Biochemist: Our target is a pyridoxamine 5'-phosphate oxidase family protein from the Terrabacteria group.

Its sequence is: MKNLSEEAEKIMTERFGKDTVIALATVENKIPYVRYVNAYYENGAFYIITYALSNKMKHMESNPVIAIAGEWFTAHGKGINLGWFGKEENHKIAKRLKKVFSEWIDNGHNNFDDENTKKTGFSSDS

The starting minibinder, 69 residues long, is: MIEKSLTKLSDGIYELEVNGGKIRFKINPKFLKMKKVFEFILKSDKGKEYEIDALVRDGEVSVFVEPFK

Where is the site?

Structural biologist: It spans target strands carrying Val21, Tyr33 to Asn38 and Ile49 to Tyr51, a loop with Leu53 and Ser54, and a helix with Asn55, Lys56 and Lys58. Target loop residues including Trp104, Asn107 and His109 also line it. All structures and outcomes here are computed predictions, so real binding may differ.

Biochemist: What is predicted for the binder variant Val37→Tyr, Glu39→Phe and Glu66→Asn?

Structural biologist: Decline, and a large one. Phe39 cannot reproduce the glutamate's hydrogen bond to target Thr50 or salt bridge to Lys56, and Asn66 only grazes target Asn55. Tyr37 retains the valine's contacts. The polar losses may be responsible, but the three mutations cannot be separated.

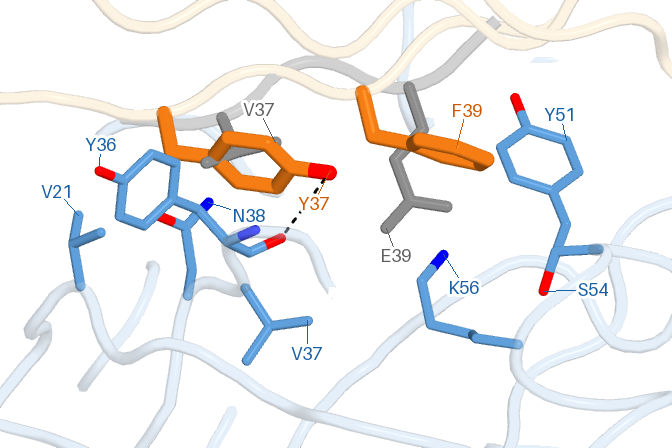
Val37→Tyr and Glu39→Phe near target Tyr36, Tyr51 and Lys56, with old side chains gray, new ones orange and target residues blue. Here and below, any dashes link polar atoms that lie close in one sampled model; a bond that most other predictions lack is treated as absent in the text.

Biochemist: If we introduce Val37→Phe alone, should we expect improvement?

Structural biologist: No, expect a steep decline. The binder's valine nestles against target Val21, Tyr36 and Val37, with a backbone hydrogen bond to Asn38. With phenylalanine, no reliable placement emerges, suggesting that a ring is too bulky for this strand position.

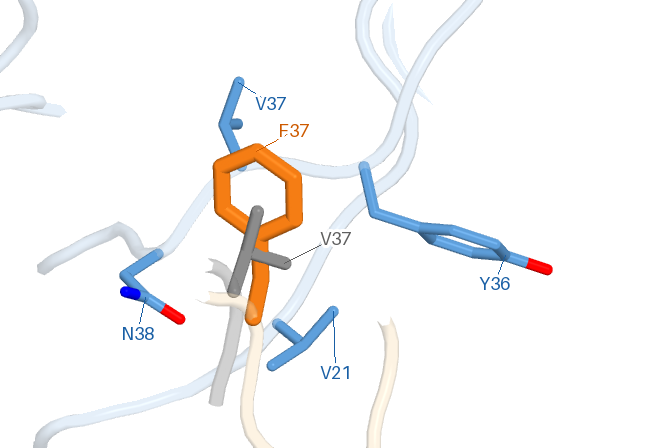
Val37→Phe beside target Val21, Tyr36, Val37 and Asn38.

Biochemist: Does the variant with Phe38→His, Phe40→Tyr and Phe68→Tyr bind less well than the parent sequence?

Structural biologist: No, it is predicted to bind better, and becomes the parent sequence. In the binder's terminal loop, Tyr68 still rests on target Leu53 and Ser54 while adding hydrogen bonds to the Leu53 backbone and Lys58. Binder positions 38 and 40 make little contact, so the Tyr68 hydroxyl is a plausible, though unisolated, cause.

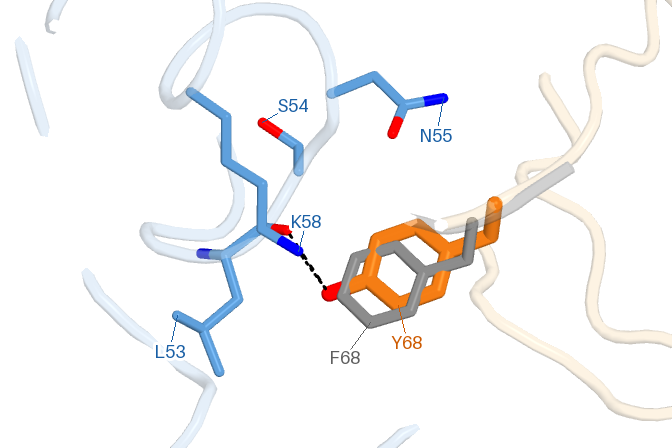
Phe68→Tyr beside target Leu53, Ser54 and Lys58.

Biochemist: What verdict describes Glu51→Leu with Tyr68→Asn?

Structural biologist: Decline, predicted to be severe. Binder Glu51 hydrogen-bonds to target Asn55 and pairs with Lys56, whereas leucine merely leans on Asn55. The short Asn68 has no stable partner, so two neighboring polar attachments disappear together.

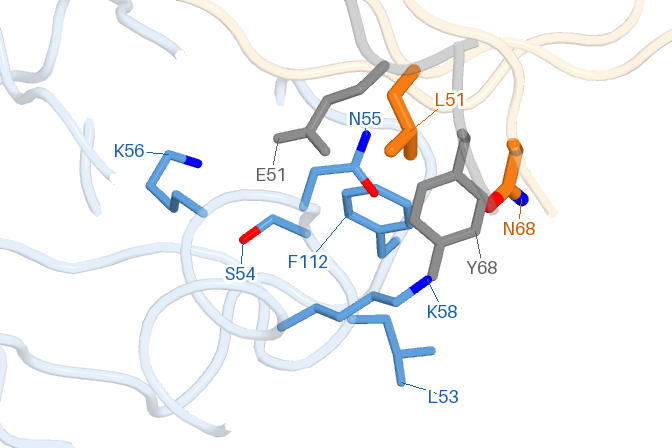
Glu51→Leu and Tyr68→Asn near target Leu53, Asn55, Lys56 and Lys58.

Biochemist: Should Leu55→Phe with Phe64→Leu improve the binder?

Structural biologist: No, expect no meaningful change. Both original strand residues touch target Tyr36. Phe55 keeps that contact and reaches target Val21, while Leu64 loses it and only brushes target Val34 and Arg35. Gain and loss may cancel, and the parent sequence stays.

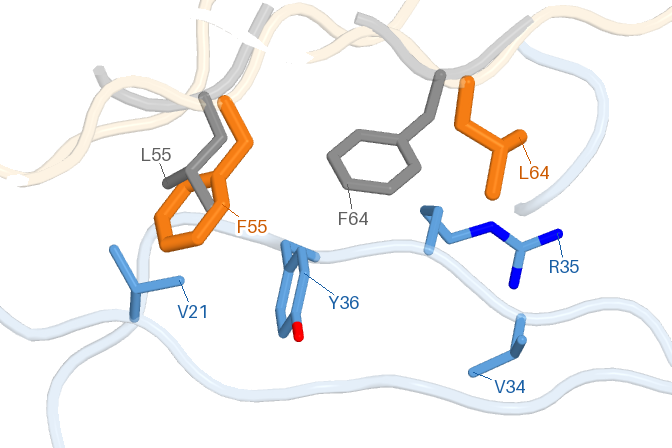
Leu55→Phe and Phe64→Leu near target Val21, Arg35 and Tyr36.

Biochemist: Does Tyr40→Arg with Glu51→Ser bind less well?

Structural biologist: Yes, less well in the prediction. Serine appears too short to replace the glutamate's bonds to target Asn55 and Lys56. Binder Tyr40 only skims target Tyr51, and arginine finds no lasting partner, so position 51 is the likelier cause.

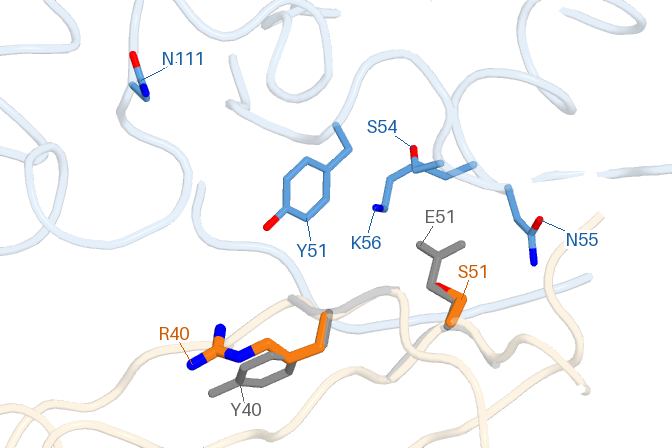
Glu51→Ser and Tyr40→Arg near target Tyr51, Asn55 and Lys56.

Biochemist: Give me a verdict on Lys36→Trp, Val37→His and Glu66→Ser.

Structural biologist: Decline, a large one as modelled. In the parent sequence, Lys36 lies against target Trp104, Val37 against the target strands, and Glu66 bonds to target Arg35 and Asn55. The variant cannot be placed reliably, so its contacts are unknown, though a ring at binder position 37 is again suspect.

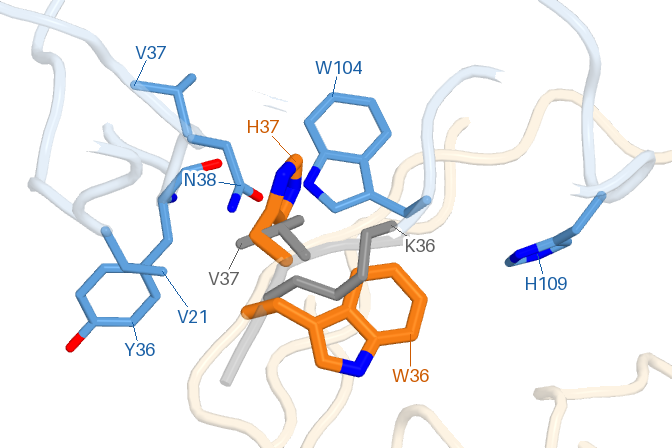
Val37→His and Lys36→Trp near target Val21, Tyr36 and Trp104.

Biochemist: Would we expect a gain from Lys36→Glu and Glu66→Tyr?

Structural biologist: No, expect a decline. Binder residue 36 shifts from target Trp104 to Val21. Tyr66 hydrogen-bonds to the target's Val34 backbone but surrenders the Arg35 salt bridge and Asn55 hydrogen bond, probably a poor exchange.

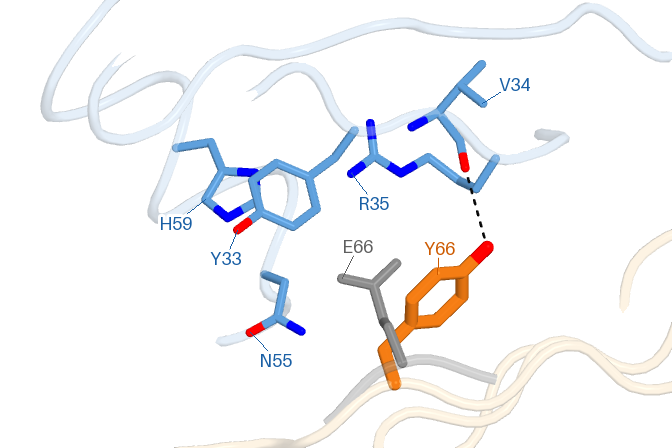
Glu66→Tyr beside target Val34, Arg35 and Asn55.

Biochemist: Is binding weaker with Phe31→Met, Lys36→Leu and Glu51→His?

Structural biologist: Yes, it is predicted to be weaker. Met31 and Leu36 both maintain contact with target Trp104, and Met31 adds His109. His51 preserves the hydrogen bond to the target's Asn55 backbone but loses those to its side chain and the pairing with Lys56, which points toward the missing carboxylate.

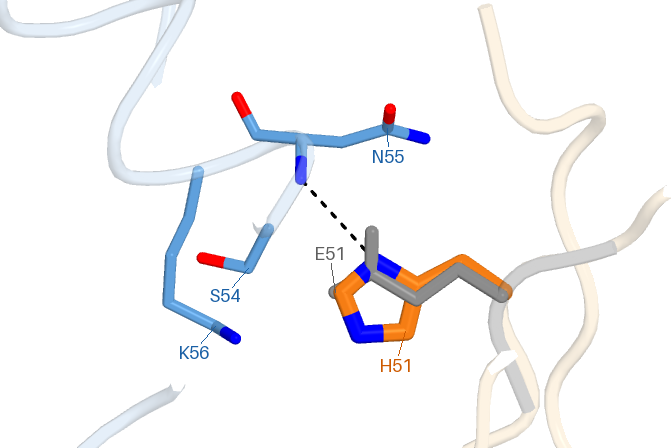
Glu51→His beside target Ser54, Asn55 and Lys56.

Biochemist: How would you sum up Glu39→Asp with Ile41→Met?

Structural biologist: A predicted decline. Met41 extends its contacts from target Tyr51 to Leu53 and Ser54, but Asp39 loses the bonds to target Thr50 and Lys56. Aspartate has the same charge on a chain one carbon shorter, so reach seems to matter.

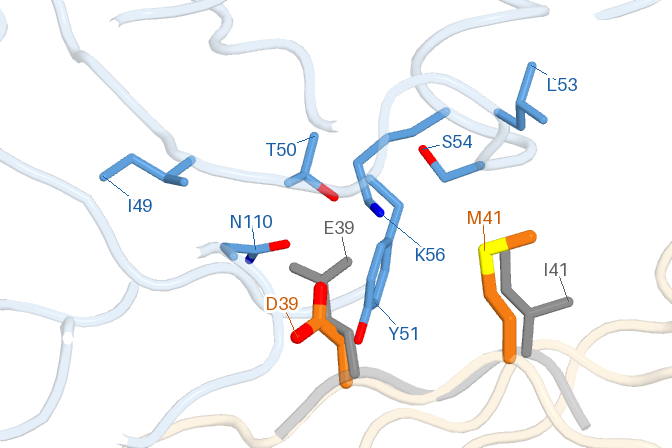
Glu39→Asp and Ile41→Met near target Thr50, Tyr51, Leu53 and Lys56.

Biochemist: If we introduce Lys26→Leu and Lys35→Glu, should binding improve?

Structural biologist: No, expect about the same, so neither is kept. Binder position 26 has no persistent target contact either way, and loop residue 35 touches target Val21 with either charge. That contact presumably needs no particular charged tip.

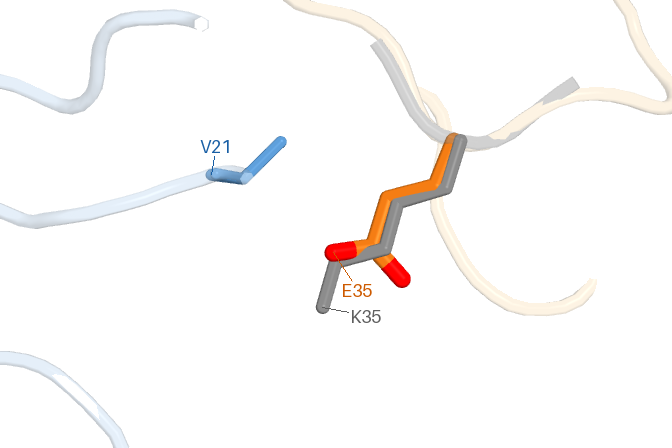
Lys35→Glu beside target Val21.

Biochemist: Does the Lys30→Met and Glu51→Arg variant bind less well?

Structural biologist: Yes, far less well by prediction, with no dependable arrangement of the complex. Binder Lys30 is only marginally near target Glu103 and Asn107. Arg51, however, would put a positive charge where glutamate pairs with target Lys56, so repulsion is a reasonable inference.

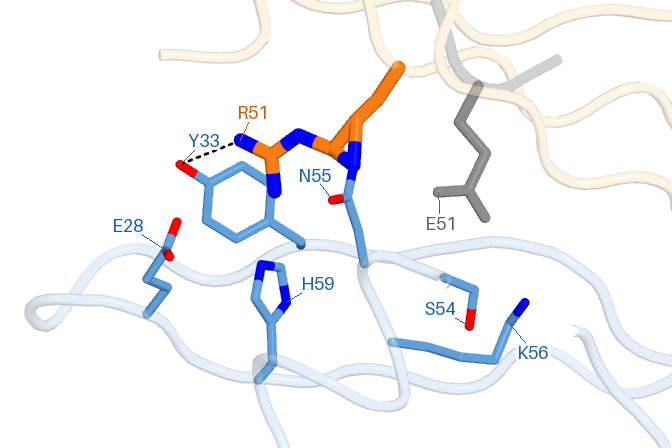
Glu51→Arg near target Ser54, Asn55 and Lys56.

Biochemist: What follows from Phe31→Leu, Val37→Ala and Glu39→Lys?

Structural biologist: Decline, computed to be large. Leu31 keeps target Trp104 but loses Asn107, and the small Ala37 no longer reaches target Val21 or Val37. Lys39 replaces a salt bridge with a like charge near target Lys56. Thinner packing and repulsion could both contribute.

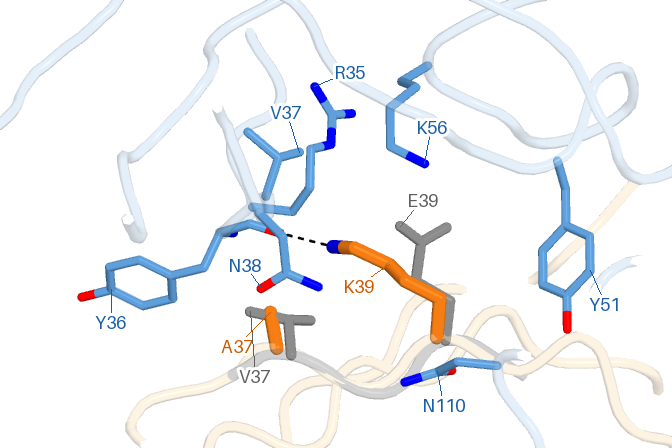
Glu39→Lys and Val37→Ala near target Tyr36, Tyr51 and Lys56.

Biochemist: Should we expect improvement from Lys36→Leu with Lys69→Phe?

Structural biologist: Yes, improvement is expected, and both join the parent sequence. Leu36 lies against target His109 as well as Trp104, rings that plausibly suit a nonpolar neighbor. Phe69 trades a salt bridge with target Glu28 for a backbone hydrogen bond to Lys58, and binder Lys30 now engages target Asn107. Neither mutation can take sole credit.

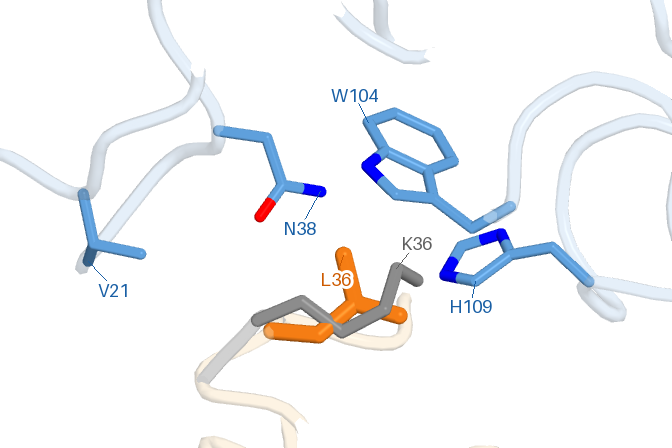
Lys36→Leu beside target Trp104 and His109.

Biochemist: Does Glu39→Asn bind less well than this parent sequence?

Structural biologist: Yes, modelled binding is weaker. The glutamate bonds to target Thr50 and Lys56, with a backbone hydrogen bond to Asn110, while the shorter, neutral asparagine scarcely meets them. This single mutation supports the need for a long acidic side chain here.

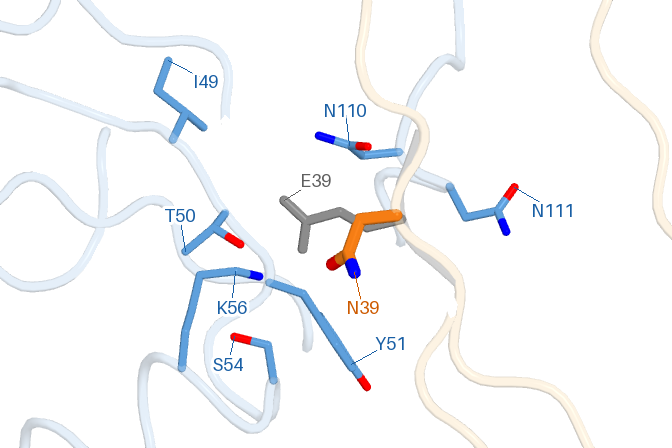
Glu39→Asn near target Thr50, Lys56 and Asn110.

Biochemist: And your a verdict on Glu51→Val?

Structural biologist: Decline, and the predicted drop is large. Valine hardly reaches target Asn55 and loses both the hydrogen bond to its backbone and the Lys56 salt bridge. A short hydrophobic group seems ill suited to this polar start of the helix.

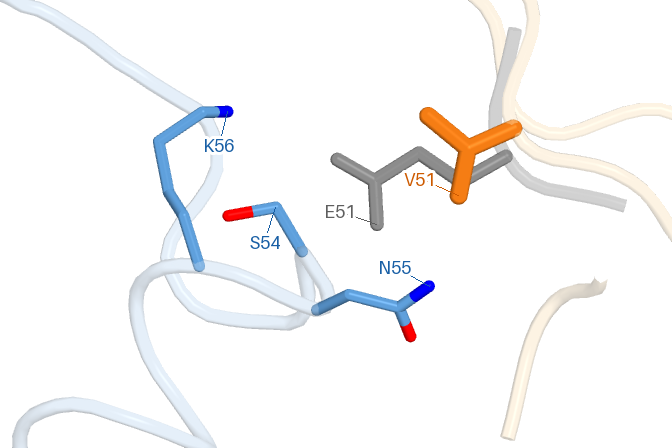
Glu51→Val beside target Ser54, Asn55 and Lys56.

Biochemist: Would Glu51→Arg with Phe64→Tyr improve the binder?

Structural biologist: No, expect a sharp decline. There is no trustworthy pose to show whether Tyr64 keeps the phenylalanine's contact with target Tyr36. Both variants containing Arg51 behave this way, consistent with a charge conflict at target Lys56.

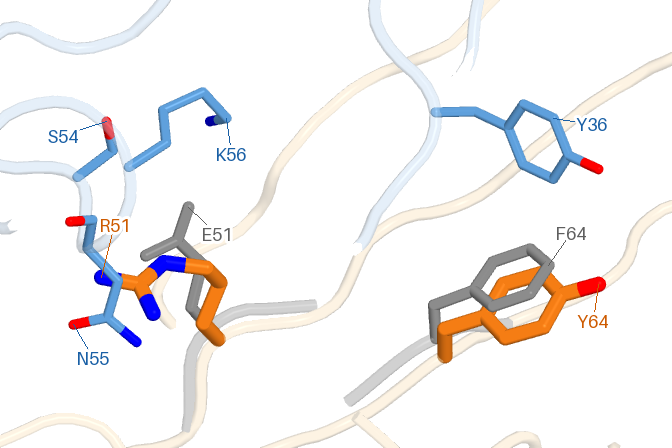
Glu51→Arg and Phe64→Tyr, overlaid on the parent sequence's pose, near target Tyr36, Asn55 and Lys56.

Biochemist: Does His38→Tyr weaken binding?

Structural biologist: Yes, weaker binding is expected. In the current parent sequence, His38 touches and hydrogen-bonds to target His109. Tyrosine keeps only the touch, while binder Leu36 loses His109 and Lys30 loses target Asn107. The larger ring may unsettle the fit along this target loop.

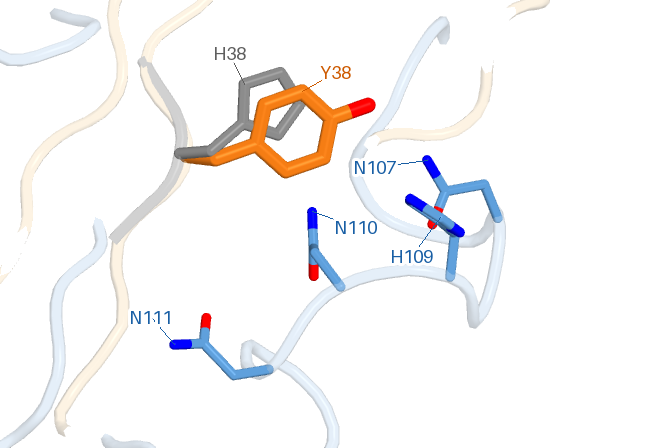
His38→Tyr near target Asn107 and His109.

Biochemist: Describe the consequence of Phe64→Ala.

Structural biologist: Improvement, as predicted binding goes, and the mutation is kept. Alanine gives up target Tyr36 and sits against Arg35. Binder Asp53 gains a salt bridge to target Lys56, and Lys35 a backbone hydrogen bond to target Asn38, although binder Val37 loses some packing and His38 its hydrogen bond. Removing bulk may let the sheet settle differently, but the contacts alone don't settle why it helps.

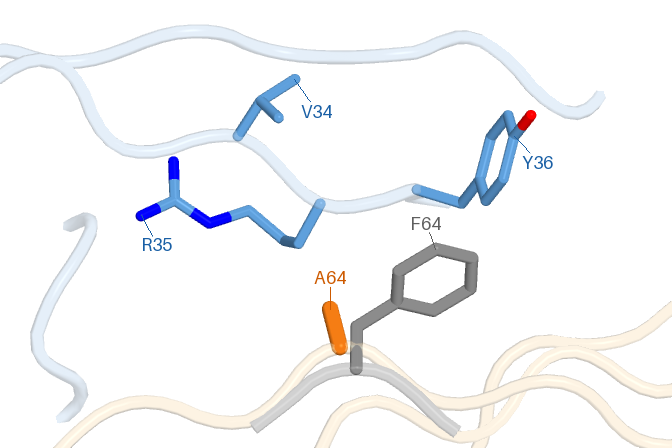
Phe64→Ala beside target Val34, Arg35 and Tyr36.

Biochemist: Which design is best overall?

Structural biologist: The one carrying Lys36→Leu, Phe38→His, Phe40→Tyr, Phe64→Ala, Phe68→Tyr and Lys69→Phe. It is predicted to bind far better than the start, with a confidently modelled interface.

Its sequence is: MIEKSLTKLSDGIYELEVNGGKIRFKINPKFLKMKLVHEYILKSDKGKEYEIDALVRDGEVSVAVEPYF

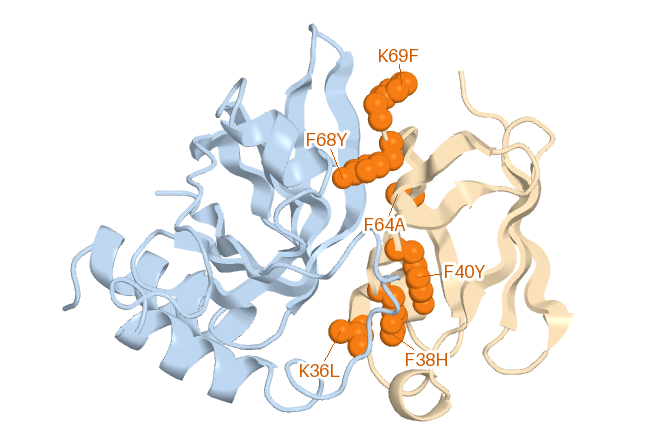
The final complex, with the target pale blue, the binder pale orange and side chains that differ from the start as orange spheres.

Biochemist: So what does this target want from a binder?

Structural biologist: The predictions favor glutamates at binder positions 39 and 51, long enough to pair with target Lys56 while hydrogen-bonding to Thr50 and Asn55, respectively. They favor a compact valine at binder position 37 against the target strands, histidine at 38 beside target His109, and a small residue at 64. With less certainty, since these changed only in combination, they favor binder Leu36 and Phe31 against target Trp104, Glu66 near target Arg35, and Tyr68 bonding to target Leu53 and Lys58. They disfavor rings at binder position 37, tyrosine at 38, and shortening, neutralizing or reversing the charge of Glu39 or Glu51.